Q: What surface does this binder cover?

A: A mostly helical face of a bacterial HEAT repeat domain-containing protein, where leucines and a proline lie among charged side chains.

Q: Here is the target: MERKYQEIREYTGLEIKEILDRQVIEELILLPISVGLHHPNWRMAQNLCLELAQHKDAHVRANAVFGLAHIARTKGVLDKRLVKPVILKELRQNEEYRGTIIDAVSDINLFLNWKLAKRYSTD

And the starting minibinder: SEEESEEEREARREEVKAELVELLRLAGAEEEGIDLEEGADAILAFMSLDAADDFVLRDDTDDSPEEVAQSALTLFELAARARARQ

Here is the predicted structure of the unmutated complex.
């Protein structure tokens, strides 16, 4: 029980590759959070999150979007052209984890001064 | 009645695909050995029509045509990586 609440640590490049190869959901939901918090290269972290945001599992996709919000907070940059379509798709389609995605959008808008999904925030 | 007909959706898909082909061409995808039609189809399979339409739509970004083209090549690379994991 106590281990479930430990802070998500940084993974090595080898560990990232192994997690991606195994495709175990419980590992995949943590990976984007780890790279968003810790990965030194914002573009590599973003592209990993974008890849995971297309996963079949709704929790993996939601946490991938939340990983983008961590990059926004820790690095102050994302590629809007690549990121915006993915975030909007998940807002529309990820019913189970929509709250996580709304929180991520709020953070991204705050840290990057973007105005994504105006009707969810201003209406 | 608010929803798109099958014919309208297919026409929209063809328009988006044509945009992706041109972006991949501008990014030099042919010189990298990528078939442009197959590459555009791979992107569409990867992100869905609605997301791809949002991607090609000129909106509130300041990207140059060359930057958008490079992003399309990045999308193709992501699509290829995702397919390889299946």
């Amino acid at each position: 029980m106590e281990r479930k609440y430990q802070e998500i640590r940084e993974y090595t490049g080898l560990e990232i590759k192994e997690i991606l190869d195994r495709q175990v959901i419980e590992e995949l939901i943590l990976l984007p959070i780890s790279v968003g918090l810790h990965h030194p290269n914002w573009r590599m972290a973003q592209n990993l999150c974008l890849e995971l945001a297309q996963h079949k599992d709704a929790h993996v996709r939601a946490n991938a979007v939340f990983g983008l919000a961590h990059i926004a907070r820790t690095k102050g940059v994302l590629d809007k052209r690549l990121v915006k379509p993915v975030i909007l798709k998940e807002l529309r389609q990820n019913e189970e984890y929509r709250g996580t995605i709304i929180d991520a959008v709020s953070d991204i808008n705050l840290f990057l001064n973007w105005k994504l999904a105006k009707r969810y925030s201003t209406d | 009645s608010e929803e798109e007909s099958e014919e309208e959706r297919e026409a929209r898909r063809e328009e988006v695909k044509a945009e992706l082909v041109e972006l991949l061409r501008l990014a030099g995808a042919e010189e990298e050995g990528i078939d442009l039609e197959e590459g555009a189809d791979a992107i569409l399979a990867f992100m869905s029509l609605d997301a791809a339409d949002d991607f090609v739509l000129r909106d509130d970004t300041d990207d140059s045509p060359e930057e958008v083209a490079q992003s399309a090549l990045t999308l193709f690379e992501l699509a290829a990586r995702a397919r390889a994991r299946q």

How are variants judged?

A: Every structure and every effect on binding here is computed, not measured. Each step mutates the best design so far and is compared with it.

Q: Does F55S with R81F disrupt association? Binder Phe55 packs against target Arg81 and forms a backbone hydrogen bond with it, while the binder's own Arg81 pairs with target Glu51.

A: Yes, predicted association suffers, and no reliable pose emerges. Losing the aromatic packing, the salt bridge or both could be responsible.

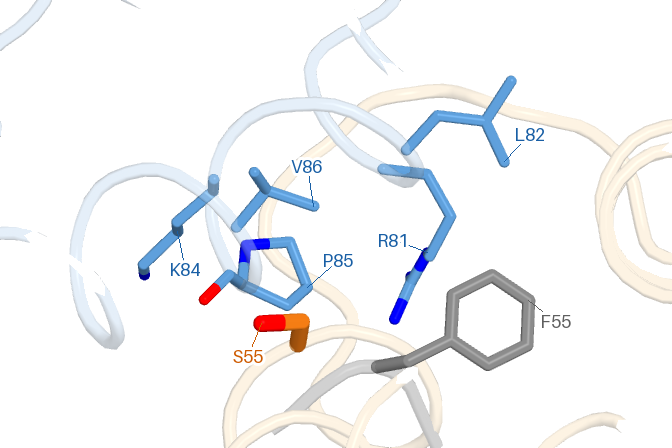
F55S overlaid on the earlier pose near target Arg81 and Pro85, with the old side chain gray, the new orange and target residues blue. The close-ups each come from a single predicted structure, whose polar contacts are dashed; the description keeps to bonds found in a majority of the models.

Q: Would dropping A51I with R85Y mean missing a better binder? Binder Ala51 grazes target Pro85; binder Arg85 rests on target Leu20 and bridges to Asp21 and Glu51.

A: No, drop it; predicted binding declines. The binder's placement becomes uncertain, perhaps because tyrosine cannot replace those salt bridges.

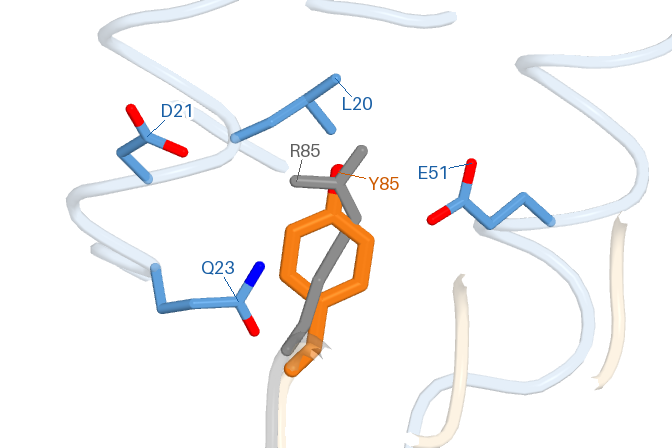
R85Y overlaid on the earlier pose, near target Leu20, Asp21 and Glu51.

Q: Rank A51T with R85Q, at those same contacts, against the start.

A: The start is predicted to bind more strongly, and the variant finds no convincing pose. Glutamine also lacks arginine's charge, though both steps enlarge Ala51 too.

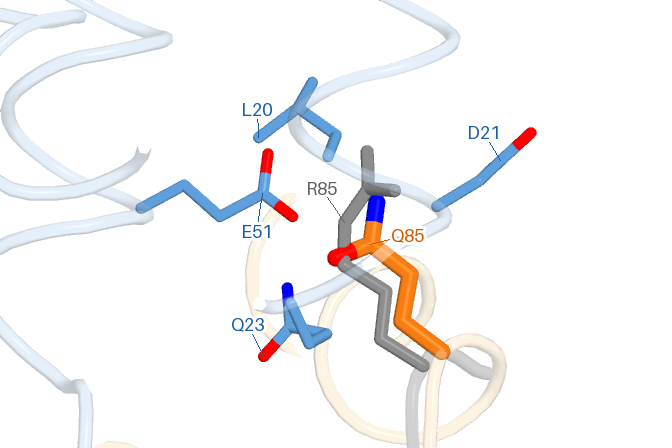
R85Q overlaid on the earlier pose, near target Leu20, Asp21 and Glu51.

Q: Does V56L, in helix 3 where valine just brushes target Arg81, disrupt association?

A: No, predicted association improves greatly, and V56L is carried forward. Leucine also only brushes that arginine, so its contacts don't explain the gain. Binder Asp63 no longer sits close to target Asp79, which may ease repulsion.

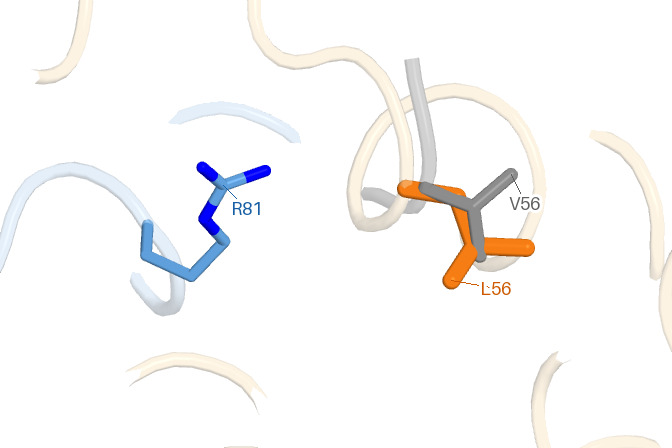
V56L beside target Arg81.

Q: I'm tempted to drop D63A, where a loop aspartate forms a salt bridge with target Arg81. Would I miss anything?

A: No, predicted binding falls sharply, with no dependable pose. That charge pair probably anchors the loop.

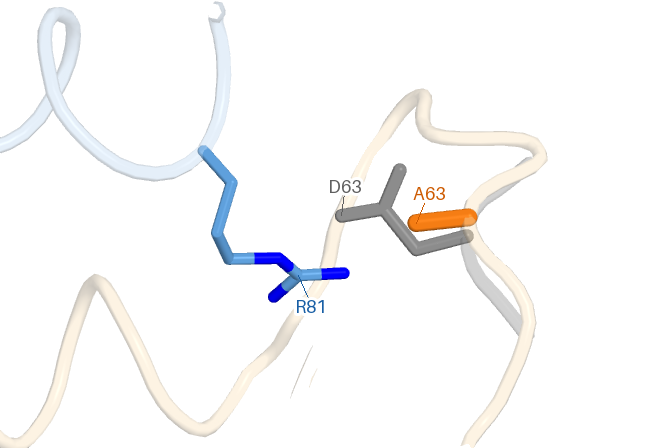
D63A overlaid on the earlier pose, beside target Arg81.

Q: Rank F46Y with V68A against the best design so far. Binder Phe46 lies against target Gln54, and binder Val68 against target Arg81.

A: They look equivalent in prediction, so neither mutation stays. Both contacts persist. Binder Ser71 gains a hydrogen bond to target Asp79, possibly offsetting one lost between binder Leu57 and target Arg81.

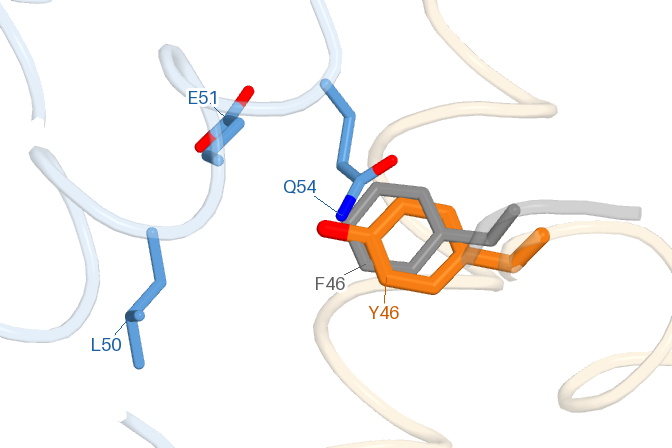
F46Y near target Leu50, Glu51 and Gln54.

Q: Does L56Y with D60E disrupt association? Binder Leu56 skims target Arg81, and binder Asp60 pairs with target Lys84.

A: Yes, severely in the model, leaving no trustworthy pose. Tyrosine may be too bulky, or glutamate's extra length may misplace the charge.

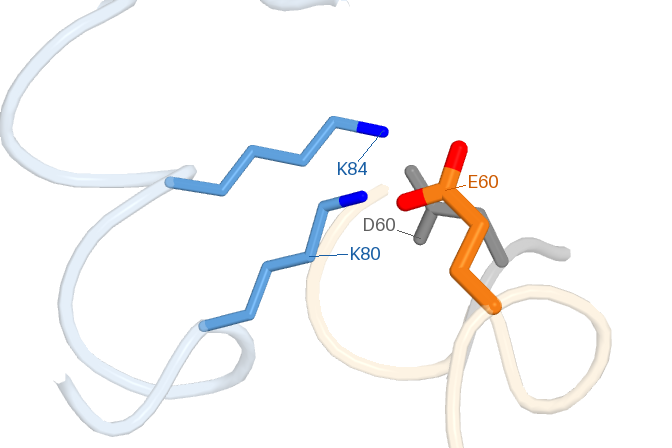
D60E near target Lys80 and Lys84.

Q: Would skipping E15A, at a helix 1 position with no lasting target contact, cost me a better binder?

A: No, it is predicted to bind about the same and is left out. Alanine doesn't engage the target either, which probably explains it.

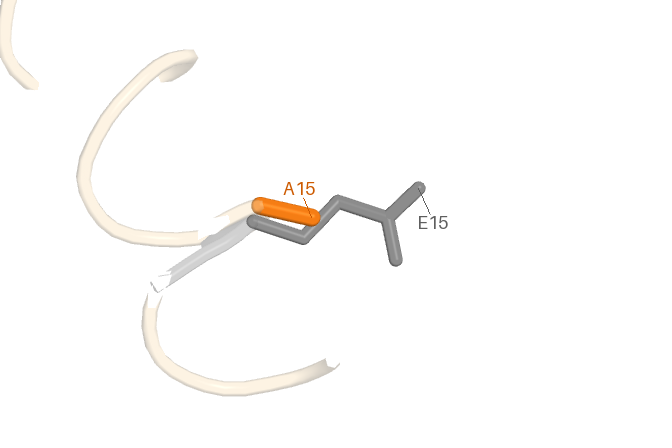
E15A, with no target residue near enough to draw.

Q: How does D59E rank? In the best design so far, this loop aspartate has no stable target partner.

A: The two look equivalent in predicted binding, so Asp59 stays. Glutamate reaches target Lys84, but the salt bridge may only repay the cost of restraining a flexible side chain.

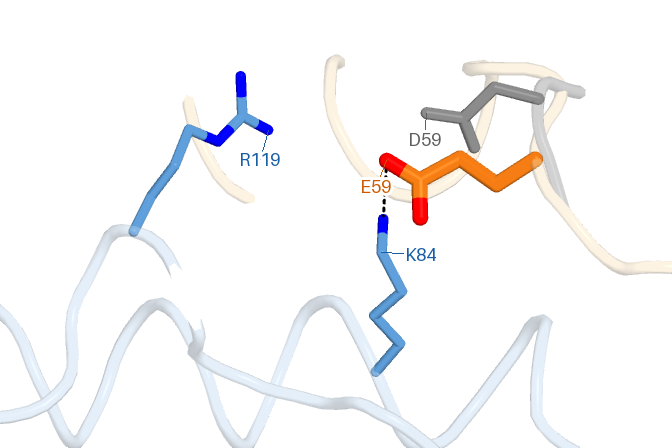
D59E near target Lys84 and Arg119.

Q: Does M47L disrupt association? This helix 2 methionine lightly touches target Gln54, Pro85 and Lys89.

A: No, predicted association is promoted, and M47L is kept. Leucine grazes target Pro85, Val86 and Lys89. Binder Phe46 gains a backbone hydrogen bond to target Lys89, while binder Ala51 and Asp54 settle onto target Pro85 and Leu88, respectively. The shorter, branched side chain may let its neighbours sit closer.

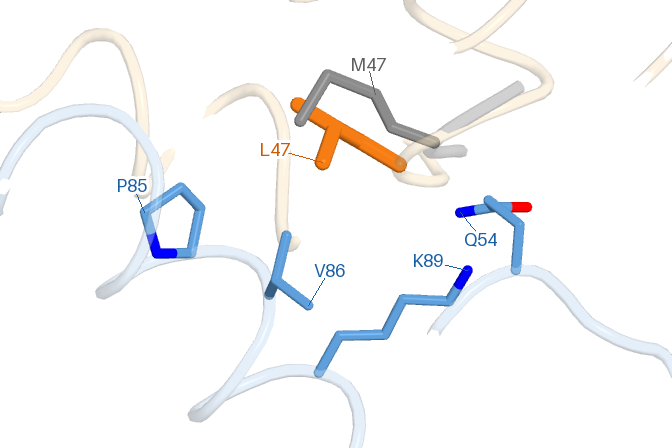
M47L near target Pro85, Val86 and Lys89.

Q: Can I drop D59T with D60H? Binder Asp59 now brushes target Lys84, while binder Asp60 packs against that lysine and forms a salt bridge.

A: Drop it; expected binding is far weaker, with no clear pose. Removing both acids probably leaves the loop poorly matched to this basic patch.

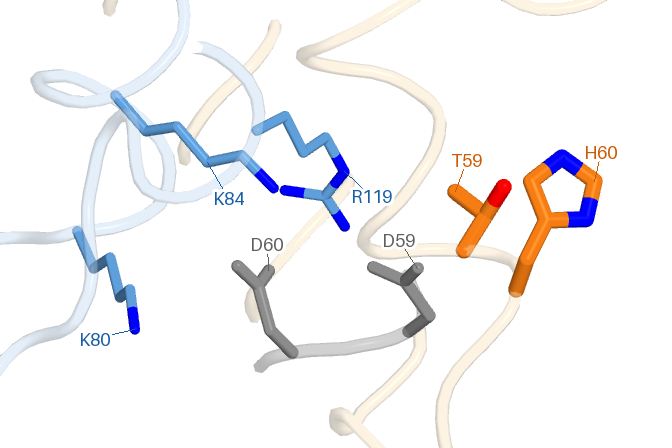
D59T and D60H overlaid on the earlier pose, near target Lys80 and Lys84.

Q: Rank A51Y with D60W against the best design so far. Binder Ala51 sits against target Pro85 and Lys89, and binder Asp60 holds target Lys84.

A: The reference is predicted to bind far more strongly. Tyrosine spreads over target Pro85, Leu88, Lys89 and Arg92, and tryptophan lies on target Lys80 and Lys84 without a salt bridge. Binder Asp54 loses its packing and its bridge to target Arg92, suggesting that added bulk displaces useful contacts.

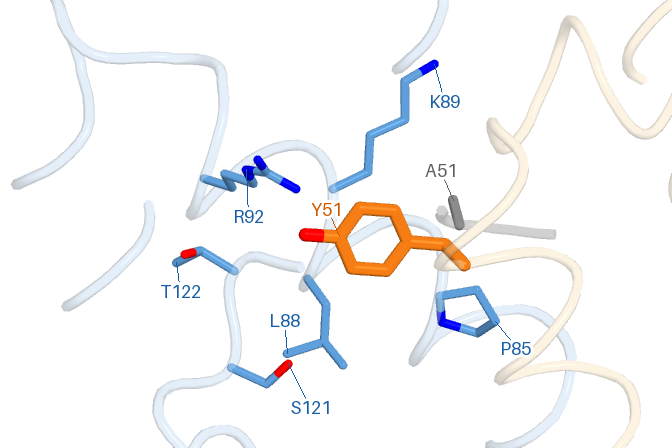
A51Y near target Pro85, Leu88, Lys89 and Arg92.

Q: Does S71M, where a helix 4 serine rests on target Leu82, disrupt association?

A: Yes, predicted association is badly disrupted. Methionine touches target Arg81 as well as Leu82, but binder Phe46, Asp54 and Thr61 each lose a contact. The longer side chain may wedge the surfaces apart.

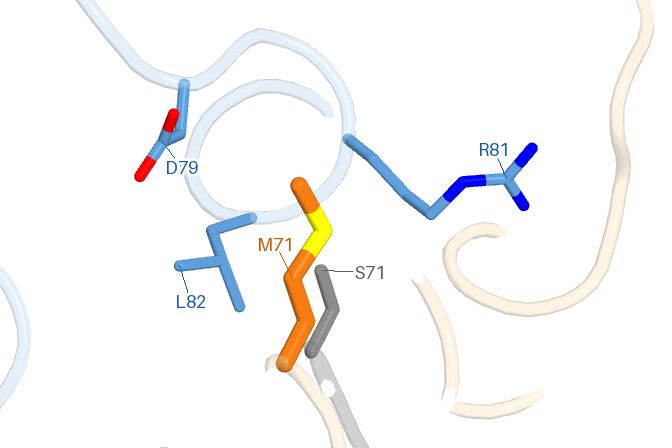
S71M near target Asp79, Arg81 and Leu82.

Q: I'm tempted to drop S48G with D54E. Binder Ser48 grazes target Lys89 and Gln93; binder Asp54 lies on target Pro85 and Leu88 and pairs with Arg92. Would I miss a better binder?

A: Yes, keep both; predicted binding improves. Glutamate retains the packing but pairs with target Lys84 instead. Glycine makes no lasting contact, while binder Leu47 gains a backbone hydrogen bond to target Lys89. Longer reach, a more pliable loop or both may help.

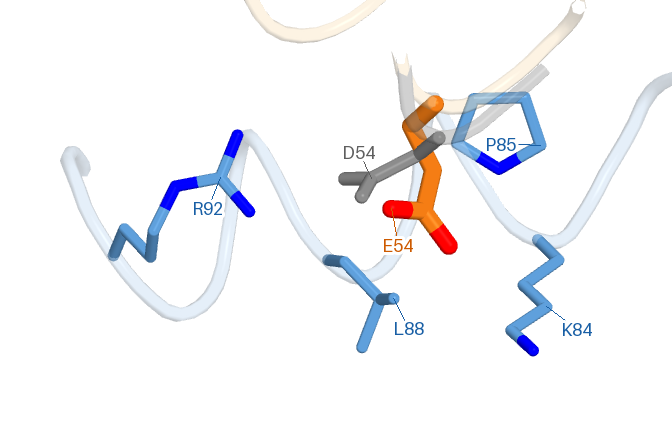
D54E near target Lys84, Pro85, Leu88 and Arg92.

Q: Rank T61A with A82H against that design. Binder Thr61 touches target Lys80 and hydrogen-bonds to target Arg81; binder Ala82 hardly reaches target Glu51.

A: The variant appears stronger in prediction, and both mutations stay. Alanine only skims target Arg81, while histidine packs against target Gln54. That contact may outweigh the lost hydrogen bond, but neither mutation is tested alone.

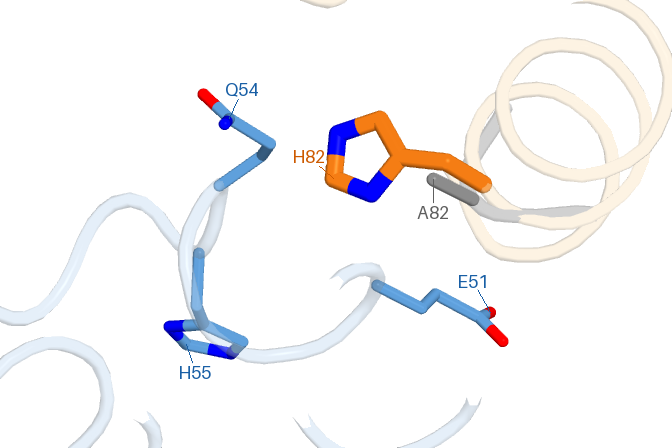
A82H near target Glu51, Gln54 and His55.

Q: Does L78R disrupt association? This helix 4 leucine nestles against target Asn47 and Leu50.

A: Yes, modelled association is far weaker, with no credible pose. Arginine probably brings charge where nonpolar packing is needed.

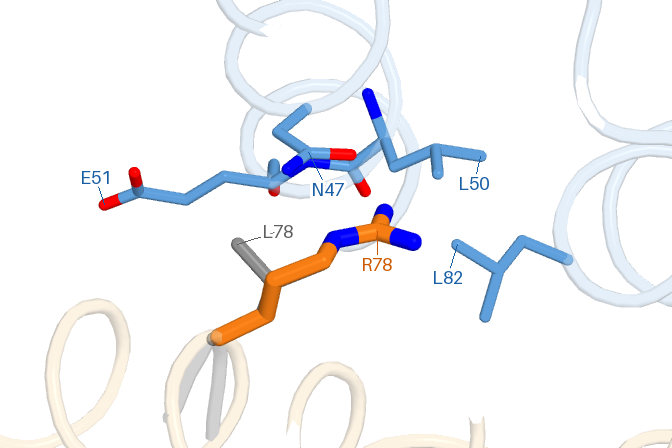
L78R overlaid on the earlier pose, near target Asn47, Leu50 and Leu82.

Q: Which design is best overall?

A: The one carrying M47L, S48G, D54E, V56L, T61A and A82H. It is predicted to bind far better than the start, with a confidently modelled interface: SEEESEEEREARREEVKAELVELLRLAGAEEEGIDLEEGADAILAFLGLDAADEFLLRDDADDSPEEVAQSALTLFELAARHRARQ

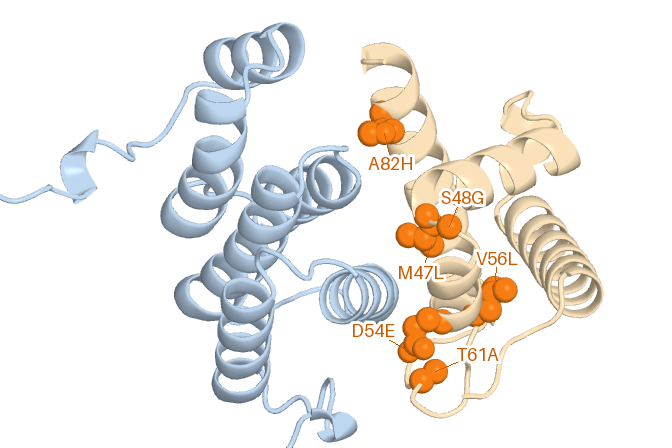
The final complex, with the target pale blue, the binder pale orange and side chains that differ from the start as orange spheres.

Q: What does this target want from a binder?

A: The predictions favor a snug, largely nonpolar centre flanked by matching charges. Binder Ser71, Thr74 and Leu75 cover target Leu82, and binder Leu78 meets target Leu50. Binder Phe55 and Asp63 give target Arg81 an aromatic ring and an acid, while binder Glu54 pairs with target Lys84. On the acidic side, binder Arg81 and Arg85 engage target Glu51, with Arg85 also reaching target Asp21. The rings of binder Phe46 and His82 rest on target Gln54.

Within the binder, the predictions also favor leucine at 47 and 56, despite their light contacts. They argue against bulk at 71, a positive charge at 78 and losing the acid at 63. Enlarging Ala51 or replacing Phe55, Asp60, Arg81 or Arg85 also looks unfavorable, though that evidence comes only from paired mutations.